Target, a carboxypeptidase-like regulatory domain-containing protein from Seonamhaeicola: MKTIKLLLLLFFVGNSYLHAQKITGKVSSSKKGLHAVKVYLKGTAKESTTDKSGLFTIENVEPGTYTIVASYDGYKNVEKEITVEGHVTIIRLVLKEDES

Starting nanobody, numbered sequentially rather than by an antibody scheme: QVQLQESGGGLVQAGGSLRLSCAASGGTSDLFLMAWFRQAPGKAREFAAGIFIENGSTDYEDSVKGRFTISRDNAKNTMYLQMNSLKPEDTAVYYCAAISLQDFDDIFYNGKGFYWGKGTQVTVSS

Co-folded model of the target and the binder:
Amino acid sequence: MKTIKLLLLLFFVGNSYLHAQKITGKVSSSKKGLHAVKVYLKGTAKESTTDKSGLFTIENVEPGTYTIVASYDGYKNVEKEITVEGHVTIIRLVLKEDES
Amino acid sequence: QVQLQESGGGLVQAGGSLRLSCAASGGTSDLFLMAWFRQAPGKAREFAAGIFIENGSTDYEDSVKGRFTISRDNAKNTMYLQMNSLKPEDTAVYYCAAISLQDFDDIFYNGKGFYWGKGTQVTVSS
């Protein structure tokens, strides 16, 4: 009985990590990729920063629904709801300059 | 719009190599990403390798790193997957996929916004 109960507990825990996924994409203004944009999943520690072409990857994301945020000085924040479903998730985030 | 044609699949012995090709045609001027996905029997379709068009950056699923190499000939709009040291567990249908930035800003997963090829079978015998 104790061995079977332990295996069932490990099985449930293991299932939550069987499908760790990636979020990848591009942050741009118009068609120009933006370097050094902070991209993160709201309410989590998962984050990344865009490269010189505006590309980012957030790794080790469990399946679920998230709000992804792109934040960059001089631009309005962009928030988007996304669903991570056991494949790589690919998105484009477009920022607009923060004008007065 | 974007049309994708895979080739190069087939039967190969374990330890062998294959090179897959994916020719893209149609509205290819705004391609952002091209990728290979694969679907093994009884499994979900999974990402294997990808290449960003703008800067040539590549990414690989852990199970294929060091064995598979994705590349692209920009002049021909053709993507390649060099698969070395093949294992029986690499047996799958391999799909070419592409994302275009031609549509406004809605890039979605789960097939929407992706262009897909019809797939090519790779079978690795022991």

The target site is mostly β-strand. It takes in Lys22 to Lys26, Leu55, Lys80 to Thr83 and Val88 to Arg92, with loops supplying Ser53, Glu85 and Gly86. All structures and shifts in binding described here are computed, and none has been confirmed by measurement. The starting nanobody, our first running best, has no reliably modelled position on the target.

We begin with D30P/E54K, in CDR1 and CDR2, where neither acidic residue has a known partner. Following these changes, the complex is predicted to be less stable. The variant also lacks a reliable pose, so contacts cannot explain the loss.

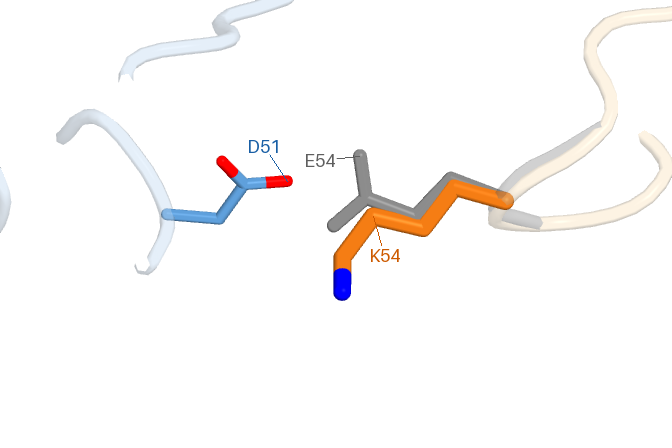
E54K near target Asp51, with the old side chain in gray, the new one in orange and target residues in blue. The close-ups each come from a single predicted structure, whose polar contacts are dashed; only those that persist from model to model count as bonds in the text.

Next, D105N/F114H alters two CDR3 residues, likewise without assigned contacts. Modelled binding is on par with that of the running best. Asn105 hydrogen-bonds to target Arg92, while His114 finds no lasting partner. That bond brings no evident gain, and we keep the starting sequence.

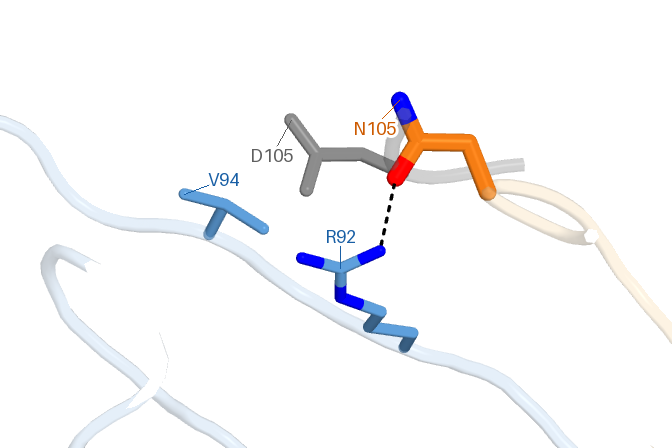
D105N with target Arg92 and Val94.

F52L/Y109F removes an aromatic ring from CDR2 and a hydroxyl from CDR3, neither yet placed against the target. The prediction puts it about level with the running best. Its pose remains uncertain, so we learn little about either position.

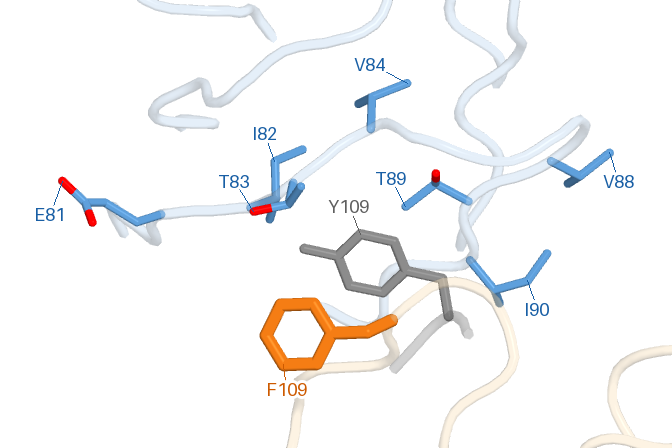
Y109F with target residues Glu81 to Val84 and Val88 to Ile90.

D106Q/I107A removes a charge and shortens its neighbour in CDR3, again with no established contacts to lose. Affinity is estimated to be far higher, and this becomes the running best. A defined interface appears. Gln106 lies against target Ile82 and Ile91 and hydrogen-bonds to the backbone of target Thr83. Ala107 rests on target Ile90, and their backbones hydrogen-bond. A neutral amide probably suits the isoleucines better than a carboxylate, and alanine may let the backbones approach, though the two effects cannot be separated.

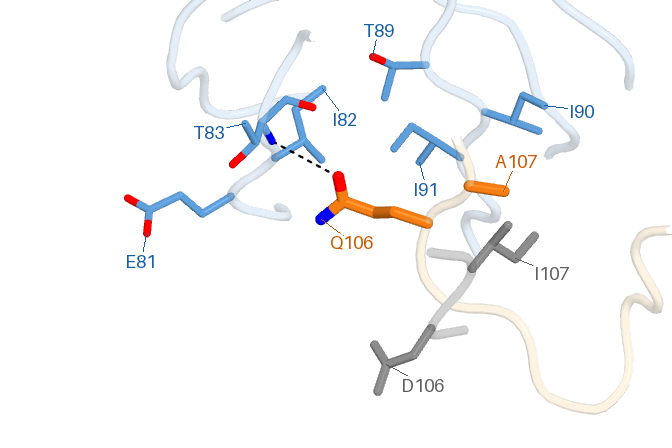
D106Q/I107A with target Glu81 to Thr83 and Thr89 to Ile91.

With a pose to work from, we try F32R/F52N. Phe32 in CDR1 covers target Gly25, Lys26, Leu55 and Ile90, and Phe52 touches target Thr24 and Leu55. The result is predicted to be a far looser binder, with no dependable pose. Polar side chains probably cover this patch poorly, and arginine may also repel target Lys26.

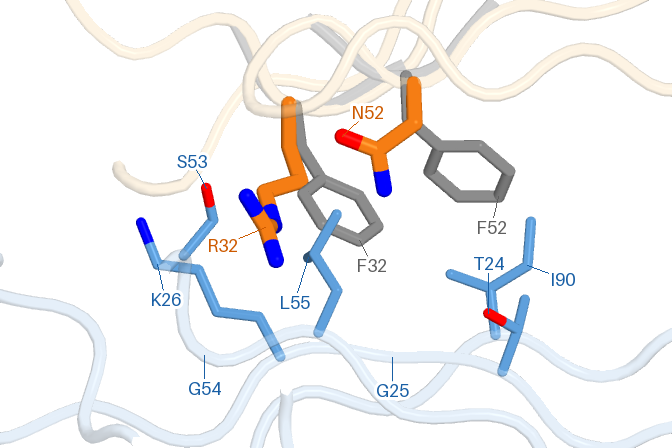
F32R/F52N on the earlier pose, with target Thr24 to Lys26, Ser53 to Leu55 and Ile90.

I99K/F104I alters two hydrophobic CDR3 residues. Ile99 touches target Ile90, and Phe104 spans target Ile90, Ile91 and Arg92. The modelled complex is much less stable and can no longer be placed reliably. A charge beside the target's isoleucine, the loss of a broad ring, or both could be responsible.

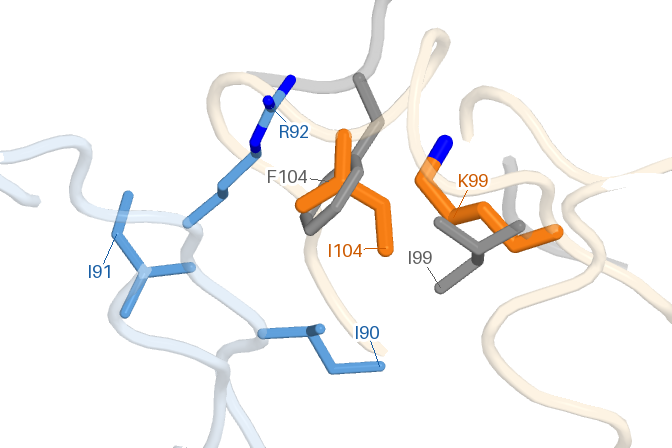
I99K/F104I with target Ile90, Ile91 and Arg92.

In Q106I/F108P, the glutamine that bonds to target Thr83 is replaced along with Phe108, which lies on target Glu85 and Thr89. Predicted binding is far weaker than that of the running best. The nanobody shifts, Ile106 meets target Lys80, Pro108 loses steady contact, and CDR2 gives up packing on target Lys26 and Leu55. Isoleucine has no side-chain hydrogen bond to offer, and proline may distort the loop.

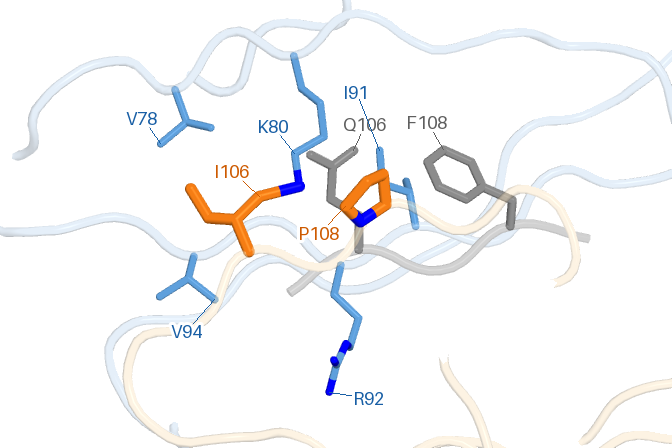
Q106I/F108P with target Val78, Lys80, Ile91, Arg92 and Val94.

I99P/Y109I changes two residues that touch target Ile90. Tyr109 also rests on target Val88 and pairs with its backbone. The calculation places the variant below the running best. The pose moves, leaving Pro99 without a partner and Ile109 against target Glu85 and Thr89, without the backbone bond. Nanobody Leu33 and Phe47 now reach target Ile90 and Val88, but apparently do not make up for this and for lost packing on target Lys26 and Leu55.

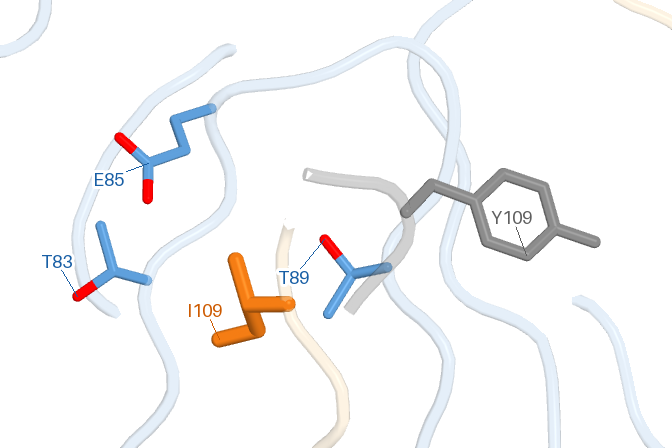
Y109I with target Thr83, Glu85 and Thr89.

I99L/Y109I revisits the same two contacts with leucine at 99. Estimated affinity is far lower than that of the running best, and no reliable pose emerges. Both rounds share Y109I, which suggests that isoleucine substitutes poorly for the ring, although position 99 changes each time too.

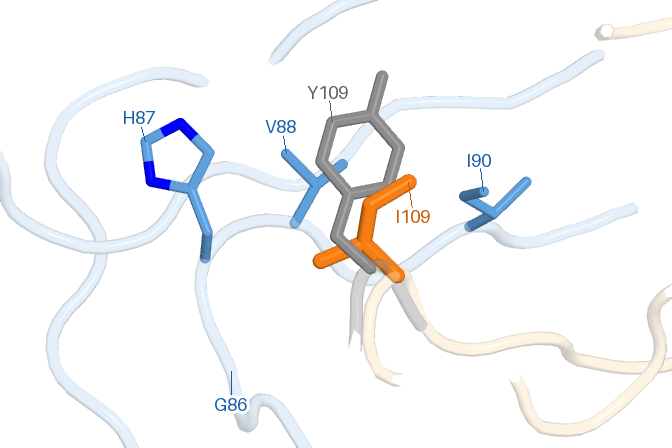
Y109I with target Gly86, His87, Val88 and Ile90.

D30E/F104Q lengthens Asp30, which forms a salt bridge with target Lys31, and replaces the ring over target Ile90 to Arg92. This is expected to be a much looser binder. Glu30 keeps the bridge, but Gln104 makes no lasting contact, and the nanobody's Gln106 leaves target Ile82. Lost hydrophobic cover at 104 is the likelier cause.

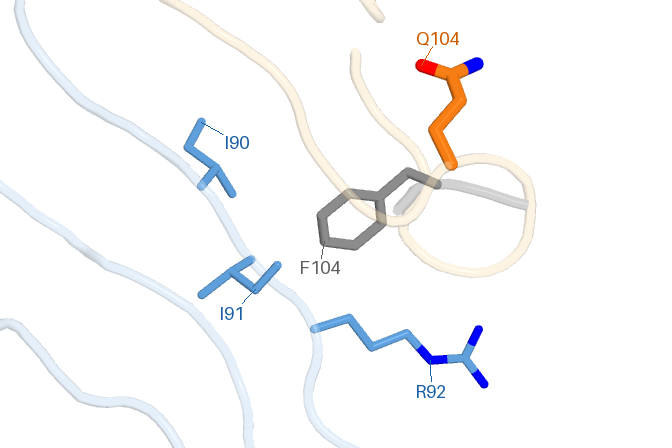
F104Q with target Ile90, Ile91 and Arg92.

Q102R/N110P involves two CDR3 residues, Gln102, which only grazes target Arg92, and Asn110, which touches target Gly86. The complex is computed to be far less stable. Arg102 remains peripheral and Pro110 loses contact. Although the nanobody's Asp105 gains a backbone bond to target Arg92, Phe104 comes away from both target isoleucines. Proline may be forcing an unsuitable shape on the loop.

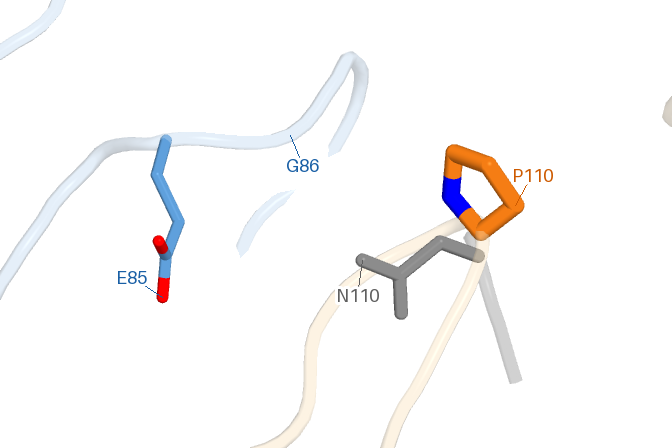
N110P with target Glu85 and Gly86.

Q102R/F108N pairs the same change at 102 with replacement of the ring on target Glu85 and Thr89. Predicted binding is far stronger, and both changes are carried forward. Asn108 lies against target Glu85 and hydrogen-bonds to it, plausibly a better match for a carboxylate than phenylalanine is. The backbone bond from Asp105 to target Arg92 appears again, while the nanobody's Lys112 loses its salt bridge to target Glu85. Arg102 still hardly touches the target, but it is evidently tolerated, which points to proline as the previous round's problem.

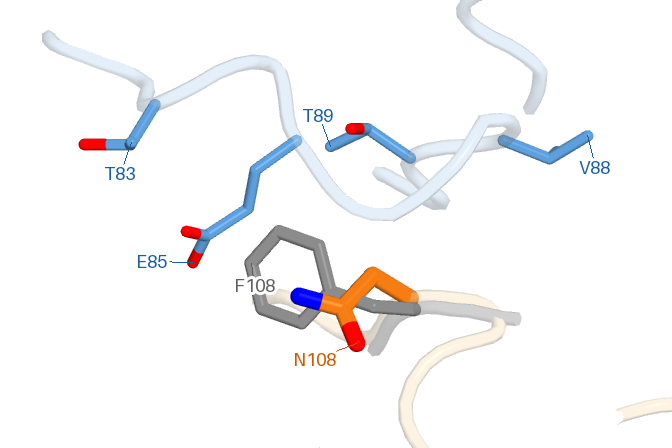
F108N with target Thr83, Glu85, Val88 and Thr89.

F104W/D105I enlarges the ring over target Ile90 to Arg92 and replaces Asp105, which has that backbone bond and a salt bridge to target Lys80. The prediction falls far below the running best, with no trustworthy pose. Losing the charge pair probably hurts, and the added bulk may too.

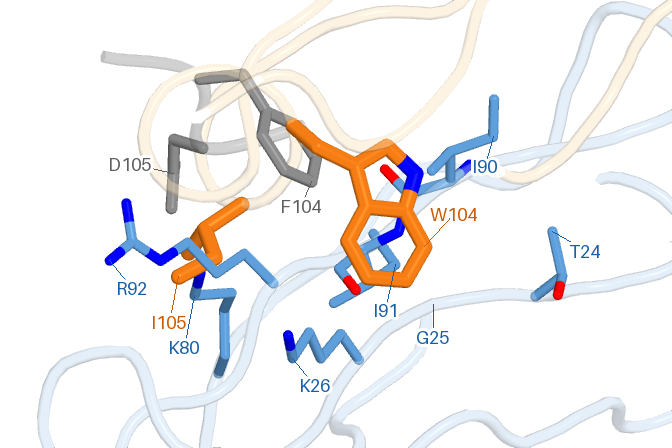
F104W/D105I on the earlier pose, with target Thr24 to Lys26, Lys80 and Ile90 to Arg92.

F104M/N110H swaps the same ring for a flexible chain and alters Asn110, now only brushing target Gly86. Affinity is estimated to be lower. Met104 reaches the same three target residues, and His110 settles against target Gly86. Some contacts form elsewhere, but Asp105 loses its backbone bond to target Arg92, Ala107 its packing on target Ile90, and Asp59 a salt bridge to target Lys22. Methionine may hold the loop less precisely than a flat ring.

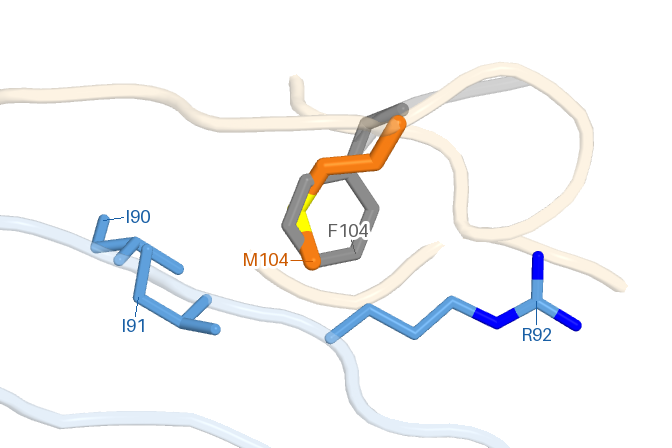
F104M with target Ile90, Ile91 and Arg92.

I99Y/A107I enlarges two residues that touch target Ile90, one of which, Ala107, also pairs with its backbone. The variant is modelled as a far looser binder, without a settled pose. Crowding is a likely reason. Every design with Ile107 so far has had trouble binding in the models, which hints that this position needs to be small, though Tyr99 may contribute here.

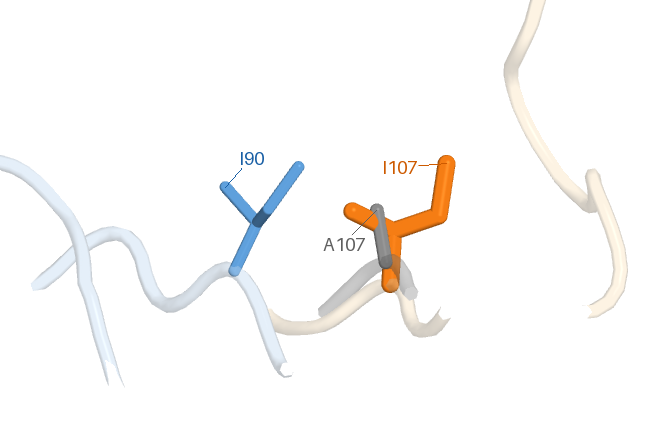
A107I with target Ile90.

F52W/S100L enlarges Phe52, now touching just target Thr24, and replaces Ser100, a CDR3 residue with no lasting target contact. The predicted complex is more stable, giving a new running best. Trp52 reaches both target Thr24 and Ile90, while Phe32 and Ile99 lose their contacts with that isoleucine. The larger ring seems to take over their job. Leu100 stays clear of the target, though an indirect contribution is possible.

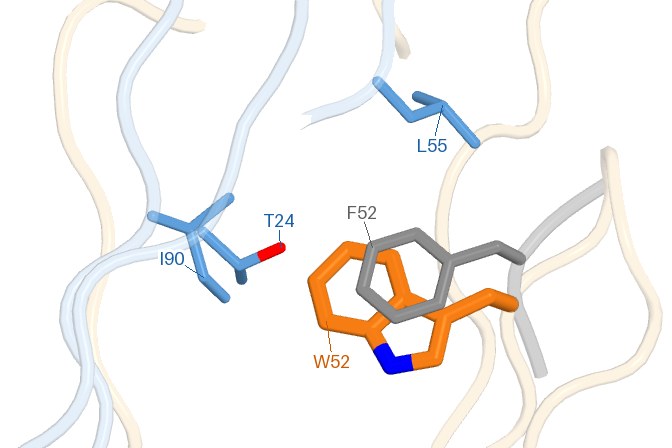
F52W with target Thr24, Leu55 and Ile90.

F104W/Y109W tries tryptophan at two further aromatic positions. Phe104 covers target Ile90 to Arg92, with a backbone hydrogen bond to the arginine, and Tyr109 covers target Val88 and Ile90. Computed binding is weaker than that of the running best. Both tryptophans keep the old contacts, and Trp104 adds packing on target Lys26 and a bond to the backbone of target Ile90. The contacts do not explain the decline, a reminder that more of them need not mean a better fit.

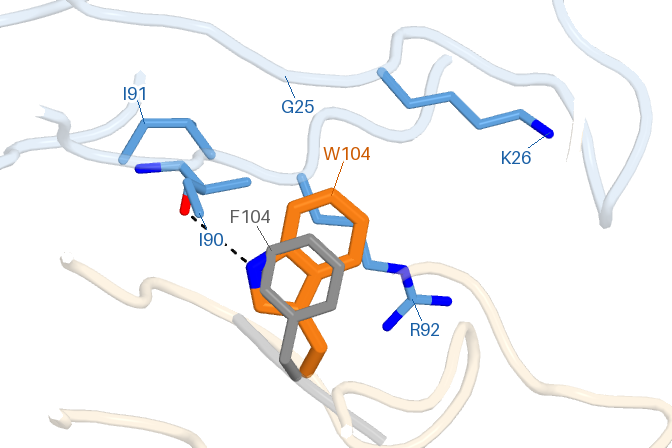
F104W with target Gly25, Lys26 and Ile90 to Arg92.

E54Y/Q106Y replaces Glu54, which forms a salt bridge with target Lys26, and Gln106, which now bonds to the backbone of target Glu81 while touching target Ile82 and Ile91. The calculation ranks it far below the running best. Tyr54 lies on target Leu55 instead. Tyr106 bonds to the backbone of target Thr83 and touches target Thr89 and Ile91, while Ala107 loses its packing on target Ile90. The missing charge pair and extra bulk in CDR3 are both plausible causes.

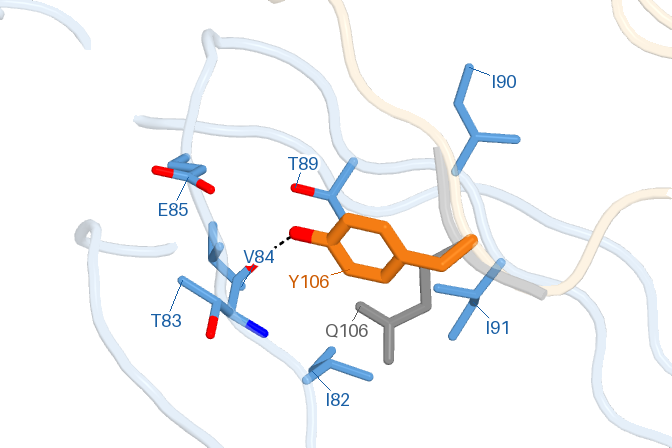
Q106Y with target Ile82 to Glu85 and Thr89 to Ile91.

F104Y/D105N adds a hydroxyl to the ring over target Ile90 to Arg92 and neutralizes the aspartate paired with target Lys80. Affinity is estimated to be lower. Tyr104 moves to target Lys80 and Leu93, hydrogen-bonding to the backbone of target Val94. Asn105 keeps the backbone bond to target Arg92 but loses the salt bridge. The hydroxyl may draw the ring off its hydrophobic seat, and the lost charge probably adds to the cost.

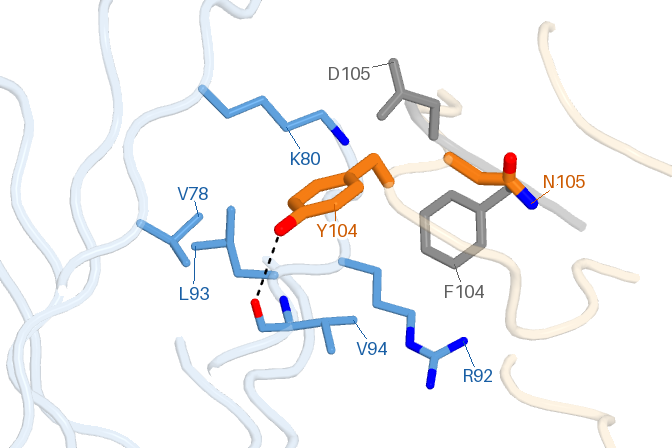
F104Y/D105N with target Val78, Lys80 and Arg92 to Val94.

The best design overall carries F52W/S100L/Q102R/D106Q/I107A/F108N. It has a confidently modelled interface and is predicted to bind far better than the starting nanobody.

Its sequence is: QVQLQESGGGLVQAGGSLRLSCAASGGTSDLFLMAWFRQAPGKAREFAAGIWIENGSTDYEDSVKGRFTISRDNAKNTMYLQMNSLKPEDTAVYYCAAILLRDFDQANYNGKGFYWGKGTQVTVSS

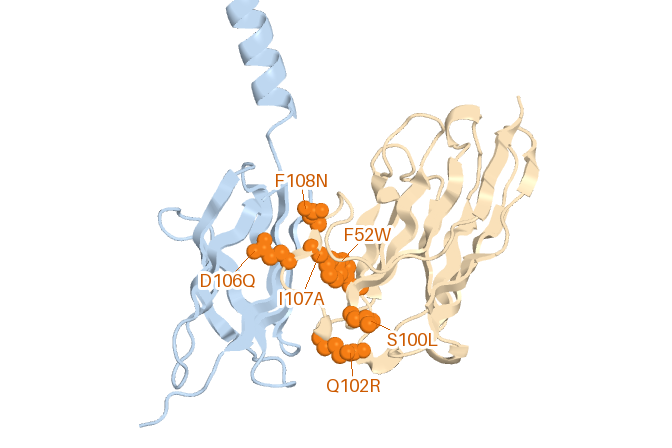
The final complex, with the target in pale blue, the nanobody in pale orange and side chains that differ from the start as orange spheres.

For this target, the predictions favor a CDR3 that pairs with the strand from Val88 to Arg92, using the backbones of nanobody residues 105, 107 and 109. They favor small Ala107 and aromatic Tyr109 against target Ile90, and Phe104 across target Ile90 to Arg92. Every variant replacing that phenylalanine fares worse, though each carries a second change. Neutral amides suit positions 106 and 108, near the target's Glu81 to Thr83 backbone and Glu85 respectively.

Around this core, the models favor Phe32 on target Lys26 and Leu55, Trp52 on target Thr24 and Ile90, and Leu101 on target Lys26 and Arg92, with acidic Glu54 and Asp105 meeting target Lys26 and Lys80. They argue against polar replacements at 32, 52 and 104, bulk at 106 and 107, loss of those two salt bridges, and proline at 99, 108 or 110.